# Tuning a nanobody against a heavy-metal-associated domain

A lysine on a helix of the target reaches into a cluster of nanobody side chains, some greasy and some acidic. The target is a bacterial heavy-metal-associated domain-containing protein, and the site spans that helix and a neighboring strand. All structures and binding effects here come from computed models of the complex, not from measurement.

Target sequence: MSKVFLQVEGMSCGSCVKHVTKALNEVPGVDDVAVDLDAGRATVEGSADASALTEALKDAGYPATVDDSVRPA

Starting nanobody: QVQLQESGGGLVQAGGSLRLSCTTSGLVDTIQLISWFRQAPGEEREFVGAIDADTGDTDYADSVKGRFTISRDNAKNTFYLQMNSLKTEDTAVYYCAALAADVERPGYFYQYWGQGTQVTVSS

Numbering runs sequentially along each chain, not by an antibody scheme. The lysine, target Lys18, meets the binder's Gln32 and Leu33 in CDR1, Asp52 and Asp54 in CDR2, and Leu99 in CDR3. Farther along, CDR3 forms backbone hydrogen bonds with the target strand. Each variant changes the running best, initially this nanobody.

## The helix face and neighboring strand

The first variant changes Leu33 to Met and Tyr110 to Gln. Leu33 rests against target Thr21 and Lys22, and Tyr110, in CDR3, against target Ala34. The variant is predicted to bind more tightly and becomes the running best. Met33 also reaches target Lys18, Gln110 only grazes the strand, and binder Asp59 gains a salt bridge to target Lys22. Methionine's longer reach may explain the gain, though the two changes are not separated here.

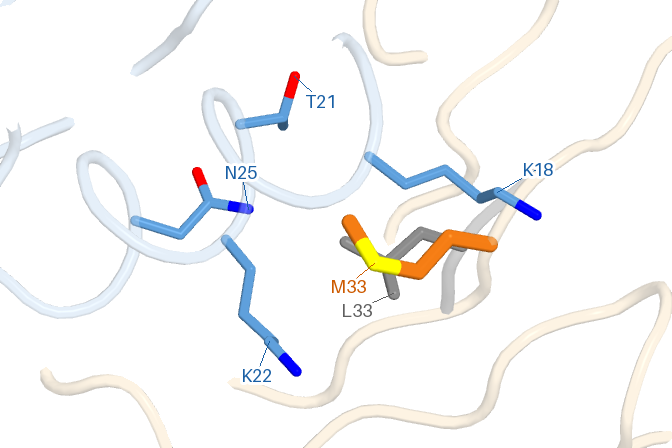
Leu33 to Met, with the old side chain gray, the new one orange, and target Lys18, Thr21, Lys22 and Asn25 blue. In every panel, a dashed line is a polar contact in that particular model; some don't hold up in repeat predictions, and the text doesn't count them.

Next come Asp52 to Gly, Leu99 to Pro and Tyr108 to Asp. Asp52 forms a salt bridge with target Lys18, Leu99 covers target Val17, Lys18 and Thr21, and CDR3's Tyr108 lies along target Ala34 to Asp36. Predicted binding is far weaker, with no reliable placement of the nanobody. Lost charge pairing, a constrained loop and an acid near target Asp36 could all contribute.

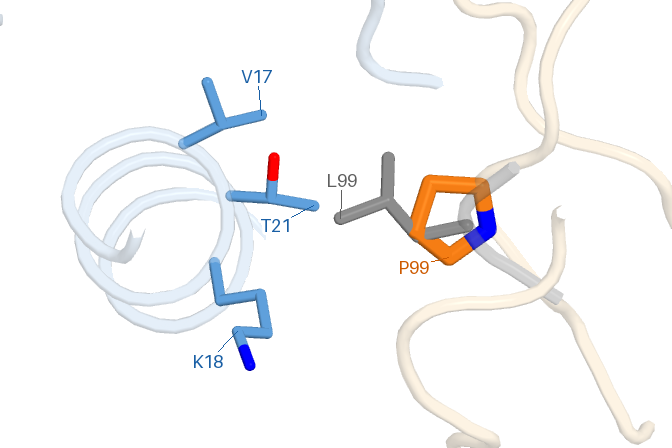
Leu99 to Pro, laid onto the earlier design's pose beside target Val17, Lys18 and Thr21.

Asp54 to Leu, Leu99 to Glu and Phe109 to Ser alter another salt bridge to target Lys18, the leucine on the helix, and a CDR3 ring touching target Val17 and Leu37. This variant is predicted to bind far more weakly. No dependable complex emerges, plausibly because target Val17 loses its nonpolar partners.

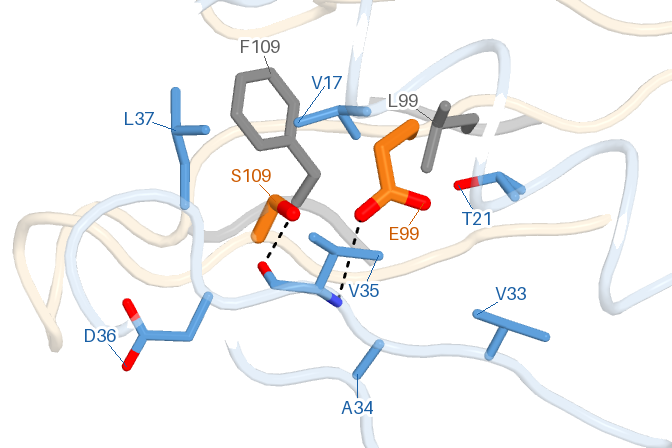
Phe109 to Ser and Leu99 to Glu near target Val17, Thr21, Val35 and Leu37.

## Around target Asn25 and Thr21

Ser35 to His, Asp59 to Gln and Gln111 to Phe span all three CDRs. Ser35 grazes target Asn25, Asp59 pairs with target Lys22, and Gln111 touches target Thr21 and hydrogen-bonds to Asn25. The model predicts weaker binding. His35 makes little contact, Gln59 hydrogen-bonds to Lys22, and Phe111 lies against target Thr21, Asn25 and Val33. The added packing apparently cannot repay the lost salt bridge and Asn25 hydrogen bond.

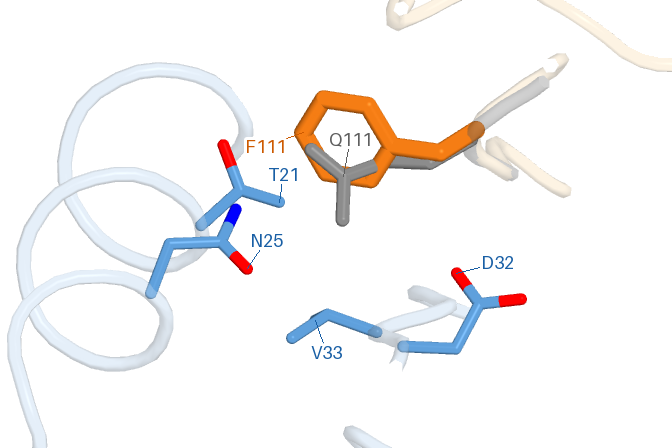
Gln111 to Phe among target Thr21, Asn25, Asp32 and Val33.

Ser35 to Leu and Leu99 to Tyr enlarge the side chains beside target Asn25 and over target Val17, Lys18 and Thr21. Binding is predicted to be much weaker. Leu35 now presses on Asn25, while Tyr99 hydrogen-bonds to Thr21 but leaves Lys18. Binder Gln111 and Trp113 also lose contacts, suggesting that the bulk displaces other parts of the interface.

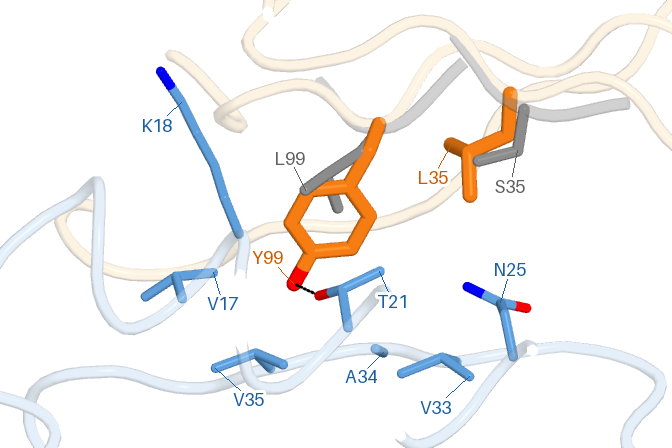
Leu99 to Tyr and Ser35 to Leu facing target Val17, Lys18, Thr21 and Asn25.

Another variant combines Asp52 to Tyr, Tyr108 to Phe and Gln111 to Gly, at positions touching the target's Lys18, its strand, and its Thr21 and Asn25, respectively. It is predicted to bind far more weakly. Phe108 keeps the strand contacts, but Tyr52 meets Lys18 without a charge, and Gly111 offers only a backbone hydrogen bond to target Val33. The lost polar side-chain contacts are the likelier cause.

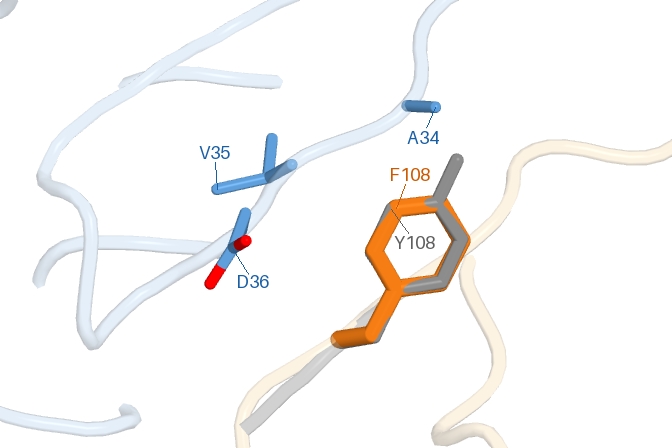
Tyr108 to Phe along target Ala34, Val35 and Asp36.

## The strand and target Val17

Ser35 to Arg, beside target Asn25, accompanies Tyr108 to Phe on the strand and Phe109 to Leu against target Val17 and Leu37. Predicted binding weakens sharply, and the nanobody finds no convincing orientation. Arginine may crowd the interface, or leucine may substitute poorly for the ring, but there are no contacts to decide between these.

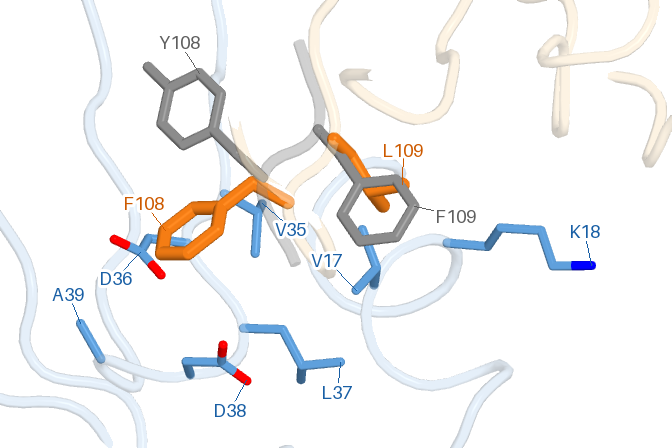
Phe109 to Leu and Tyr108 to Phe, laid onto the earlier design's pose near target Val17, Val35, Asp36 and Leu37.

Leu99 to Asn and Tyr108 to Gln put amides in place of side chains covering the target's helix and strand. The pair is predicted to bind more weakly. Asn99 retains only target Thr21, and Gln108 hydrogen-bonds to target Asp36 but leaves Ala34 and Val35. Broad coverage seems worth more than the new bond.

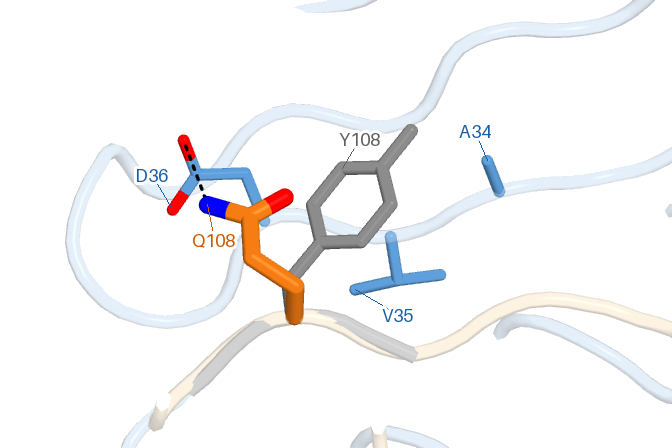
Tyr108 to Gln beside target Ala34, Val35 and Asp36.

## Around target Lys18 and Lys22

Ser35 to Asn, Asp59 to Thr and Leu99 to Gln alter the light contact with target Asn25, the salt bridge to target Lys22 and the packing around target Val17. Weaker binding is predicted. Asn35 still only brushes Asn25, and Thr59 touches Lys22 without charge pairing. Gln99 hydrogen-bonds to target Thr21 and the Val17 backbone, which may not offset the cost of taking an amide out of water.

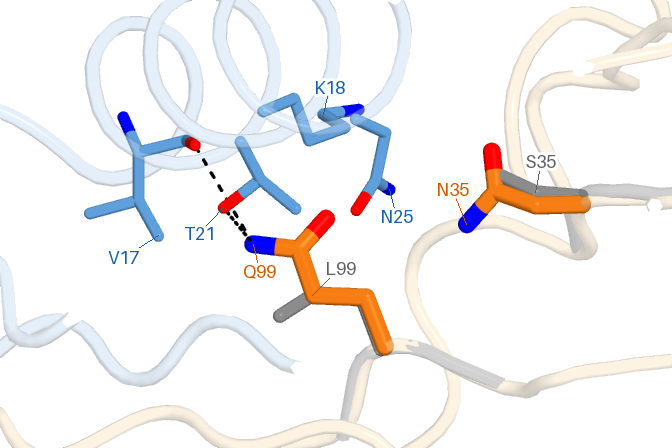
Leu99 to Gln and Ser35 to Asn with target Val17, Lys18, Thr21 and Asn25.

Asp52 to Asn, Asp54 to Thr and Leu99 to Glu all replace partners of target Lys18. The result is predicted to bind far more weakly and has no trustworthy bound arrangement. An acid at binder position 99 apparently cannot stand in for the CDR2 aspartates, and it sacrifices a nonpolar surface too.

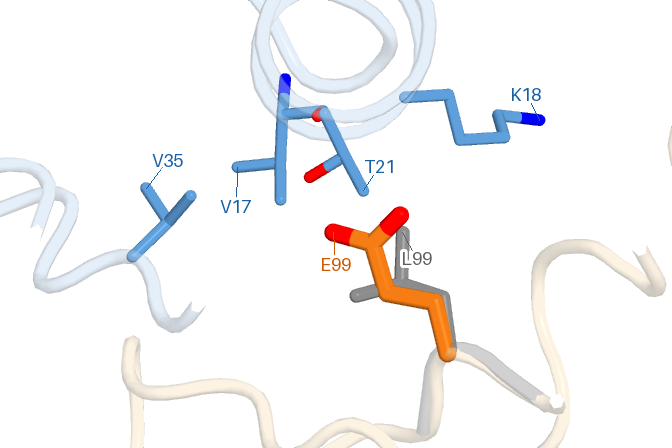
Leu99 to Glu, laid onto the earlier design's pose by target Val17, Lys18, Thr21 and Val35.

Met33 to Trp and Leu99 to Asn change residues that both touch target Lys18 and Thr21. Modelled binding is much weaker. Trp33 reaches target Val17 but gives up Lys22, while Asn99 hardly meets Thr21. The large ring does not seem to make up for the missing leucine.

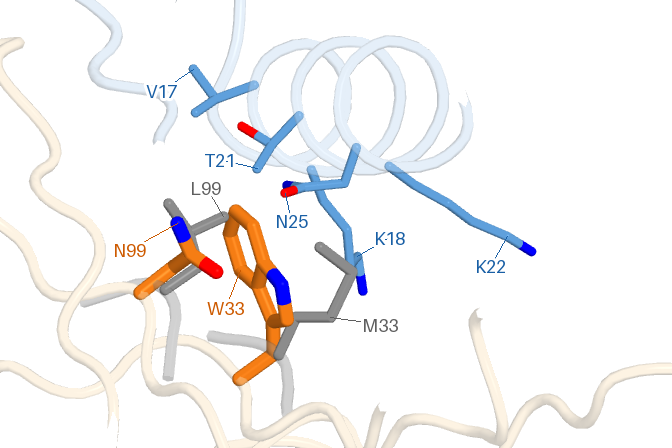
Met33 to Trp and Leu99 to Asn against target Val17, Lys18, Thr21 and Lys22.

## Between helix and strand

Tyr108 to Phe, on the target strand, now comes with Gln111 to Asn, which shortens the side chain touching target Thr21 and Asn25. This variant is predicted to bind more weakly. Phe108 preserves its contacts, whereas Asn111 leaves the helix and hydrogen-bonds to target Asp32. Asparagine is probably too short to reach Asn25.

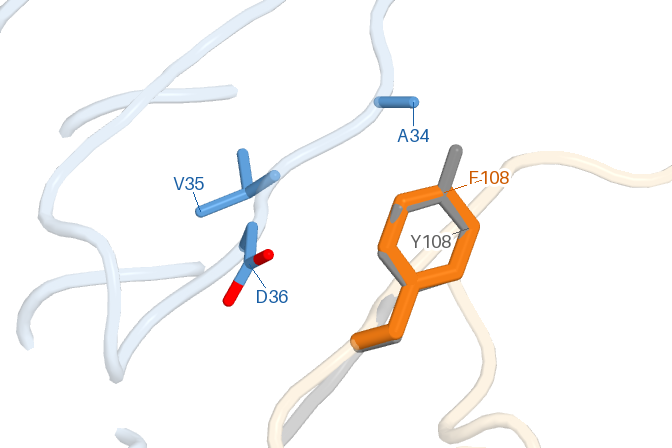
Tyr108 to Phe over target Ala34, Val35 and Asp36.

Gln111 to Asn is next paired with Met33 to Leu, where methionine spans target Lys18, Thr21 and Lys22. The prediction is again weaker binding. Asn111 turns to target Asp32 as before, Leu33 misses Lys18, and binder Asp59 loses its salt bridge. Reach seems to matter at both positions.

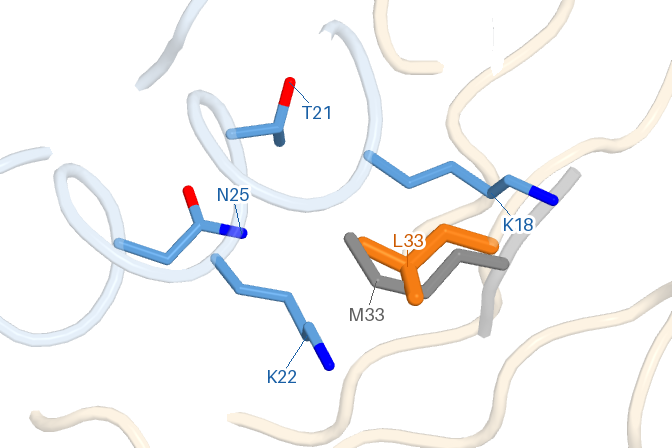
Met33 to Leu beside target Lys18, Thr21, Lys22 and Asn25.

Ser35 to Lys and Tyr108 to Thr replace the small residue near target Asn25 and the ring along the strand. Together they weaken predicted binding. Lys35 hydrogen-bonds to target Thr21 and Asn25, but binder Met33 and Gln111 lose helix contacts, perhaps through crowding. Thr108 touches only target Asp36.

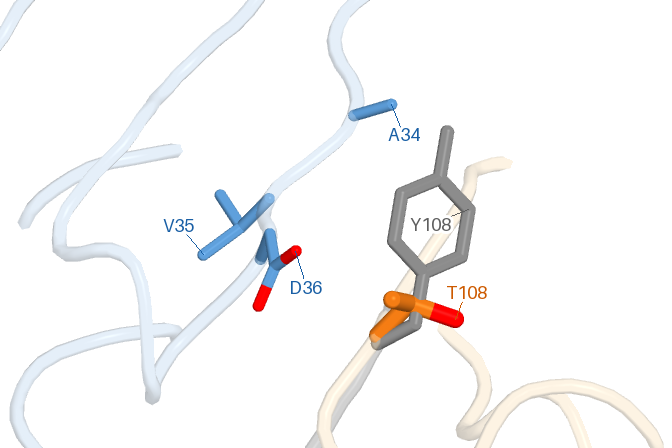
Tyr108 to Thr next to target Ala34, Val35 and Asp36.

## Target Leu37 and the adjoining helix face

Thr58 to Ala in CDR2 and Asp102 to Ser in CDR3 change residues with no lasting target contact, while Phe109 to Tyr adds a hydroxyl to the ring on target Val17 and Leu37. The variant is predicted to bind more tightly, and all three changes enter the running best. Tyr109 keeps the same packing and the backbone hydrogen bond to target Val35, and Ala58 and Ser102 make no steady contact. The contacts do not explain the gain.

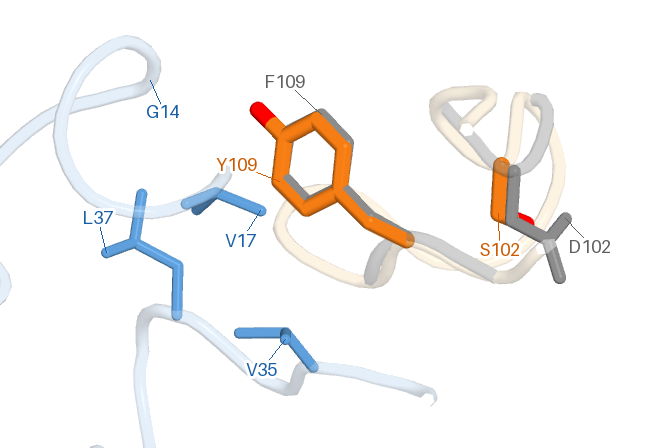
Phe109 to Tyr and Asp102 to Ser with target Gly14, Val17, Val35 and Leu37.

Met33 to Leu and Ser102 to Asp restore two starting residues, one on the target helix and one out of contact. Predicted binding is weaker than for the new running best. Leu33 again misses target Lys18, and binder Arg105 loses a salt bridge to target Asp36. Either loss could matter.

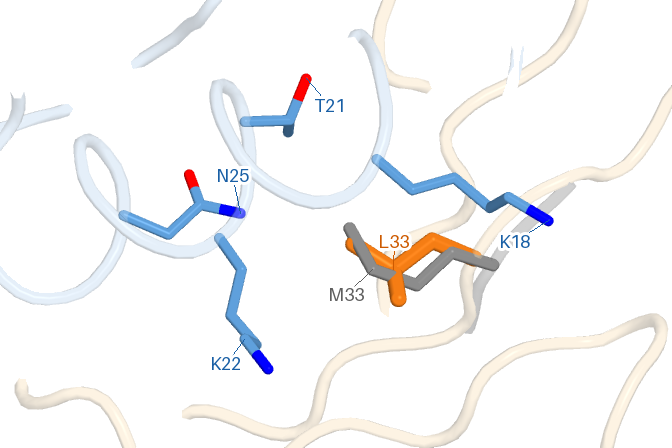
Met33 to Leu facing target Lys18, Thr21, Lys22 and Asn25.

Ser35 to Val and Asp52 to Thr change the residue grazing target Asn25 and an acid paired with target Lys18. This variant is predicted to bind more weakly. Val35 adds no real contact, and Thr52 touches Lys18 without a salt bridge, which is the likely cost.

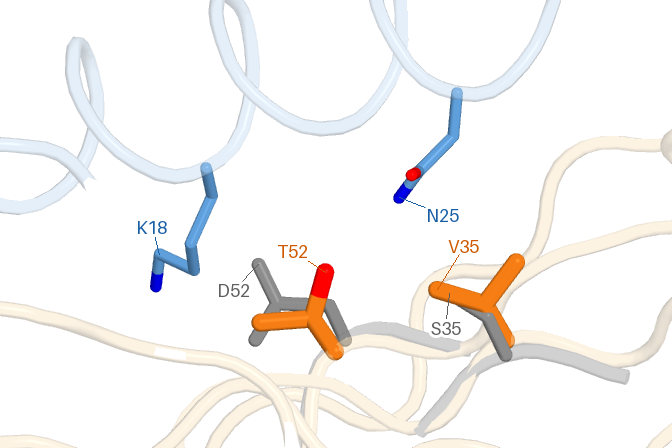
Asp52 to Thr and Ser35 to Val near target Lys18 and Asn25.

Gln32 to Pro and Leu99 to Gln, both at positions touching target Lys18, join Pro106 to Gln, where CDR3 skims target Asp38. Far weaker binding is predicted. Pro32 nearly loses Lys18, Gln99 again hydrogen-bonds to the helix, and Gln106 stays peripheral. Adding one proline and removing another may reshape the loops, compounding the loss of leucine.

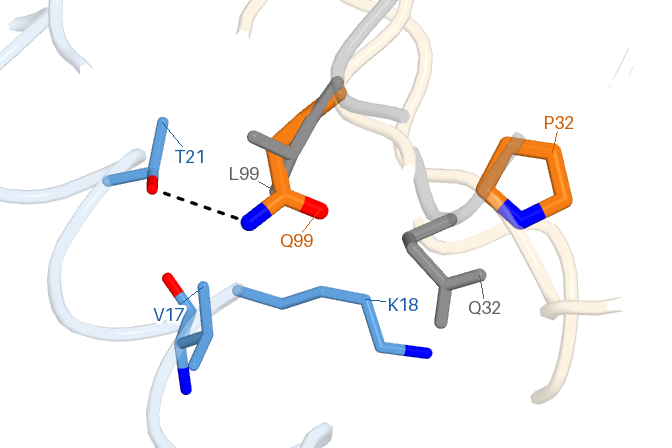
Leu99 to Gln and Gln32 to Pro by target Val17, Lys18 and Thr21.

## The whole interface

The best design overall carries Leu33 to Met, Thr58 to Ala, Asp102 to Ser, Phe109 to Tyr and Tyr110 to Gln. It is predicted to bind far more tightly than the starting nanobody, in a confidently modelled complex.

Final nanobody: QVQLQESGGGLVQAGGSLRLSCTTSGLVDTIQMISWFRQAPGEEREFVGAIDADTGDADYADSVKGRFTISRDNAKNTFYLQMNSLKTEDTAVYYCAALAASVERPGYYQQYWGQGTQVTVSS

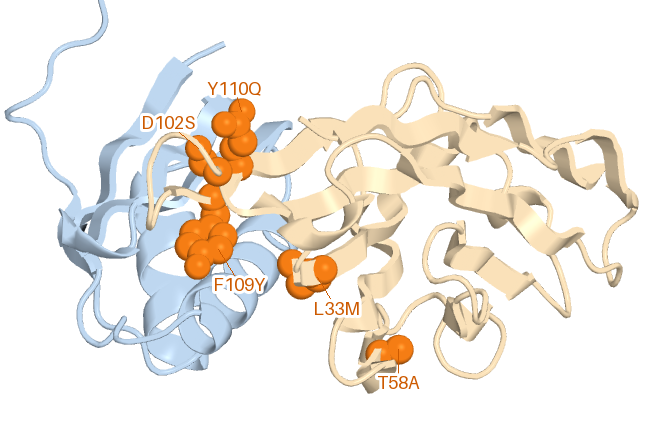
The final complex, with the target pale blue, the binder pale orange, and side chains that differ from the start as orange spheres.

The predictions favor nonpolar cover on the target helix from binder Met33 and Leu99, bordered by acids: Asp52 and Asp54 for target Lys18, and Asp59 for target Lys22. Along the strand, they favor aromatic rings at binder positions 108 and 109, with backbone pairing intact. Binder Gln111 has the length and polarity to reach target Asn25, while binder position 35 appears best left as a small serine.

They disfavor neutralizing the CDR2 acids, enlarging Ser35, shortening Gln111, or trading Leu99 or the rings for polar side chains, even when new hydrogen bonds form. Because every variant combines changes, these preferences rest on recurring patterns rather than isolated tests.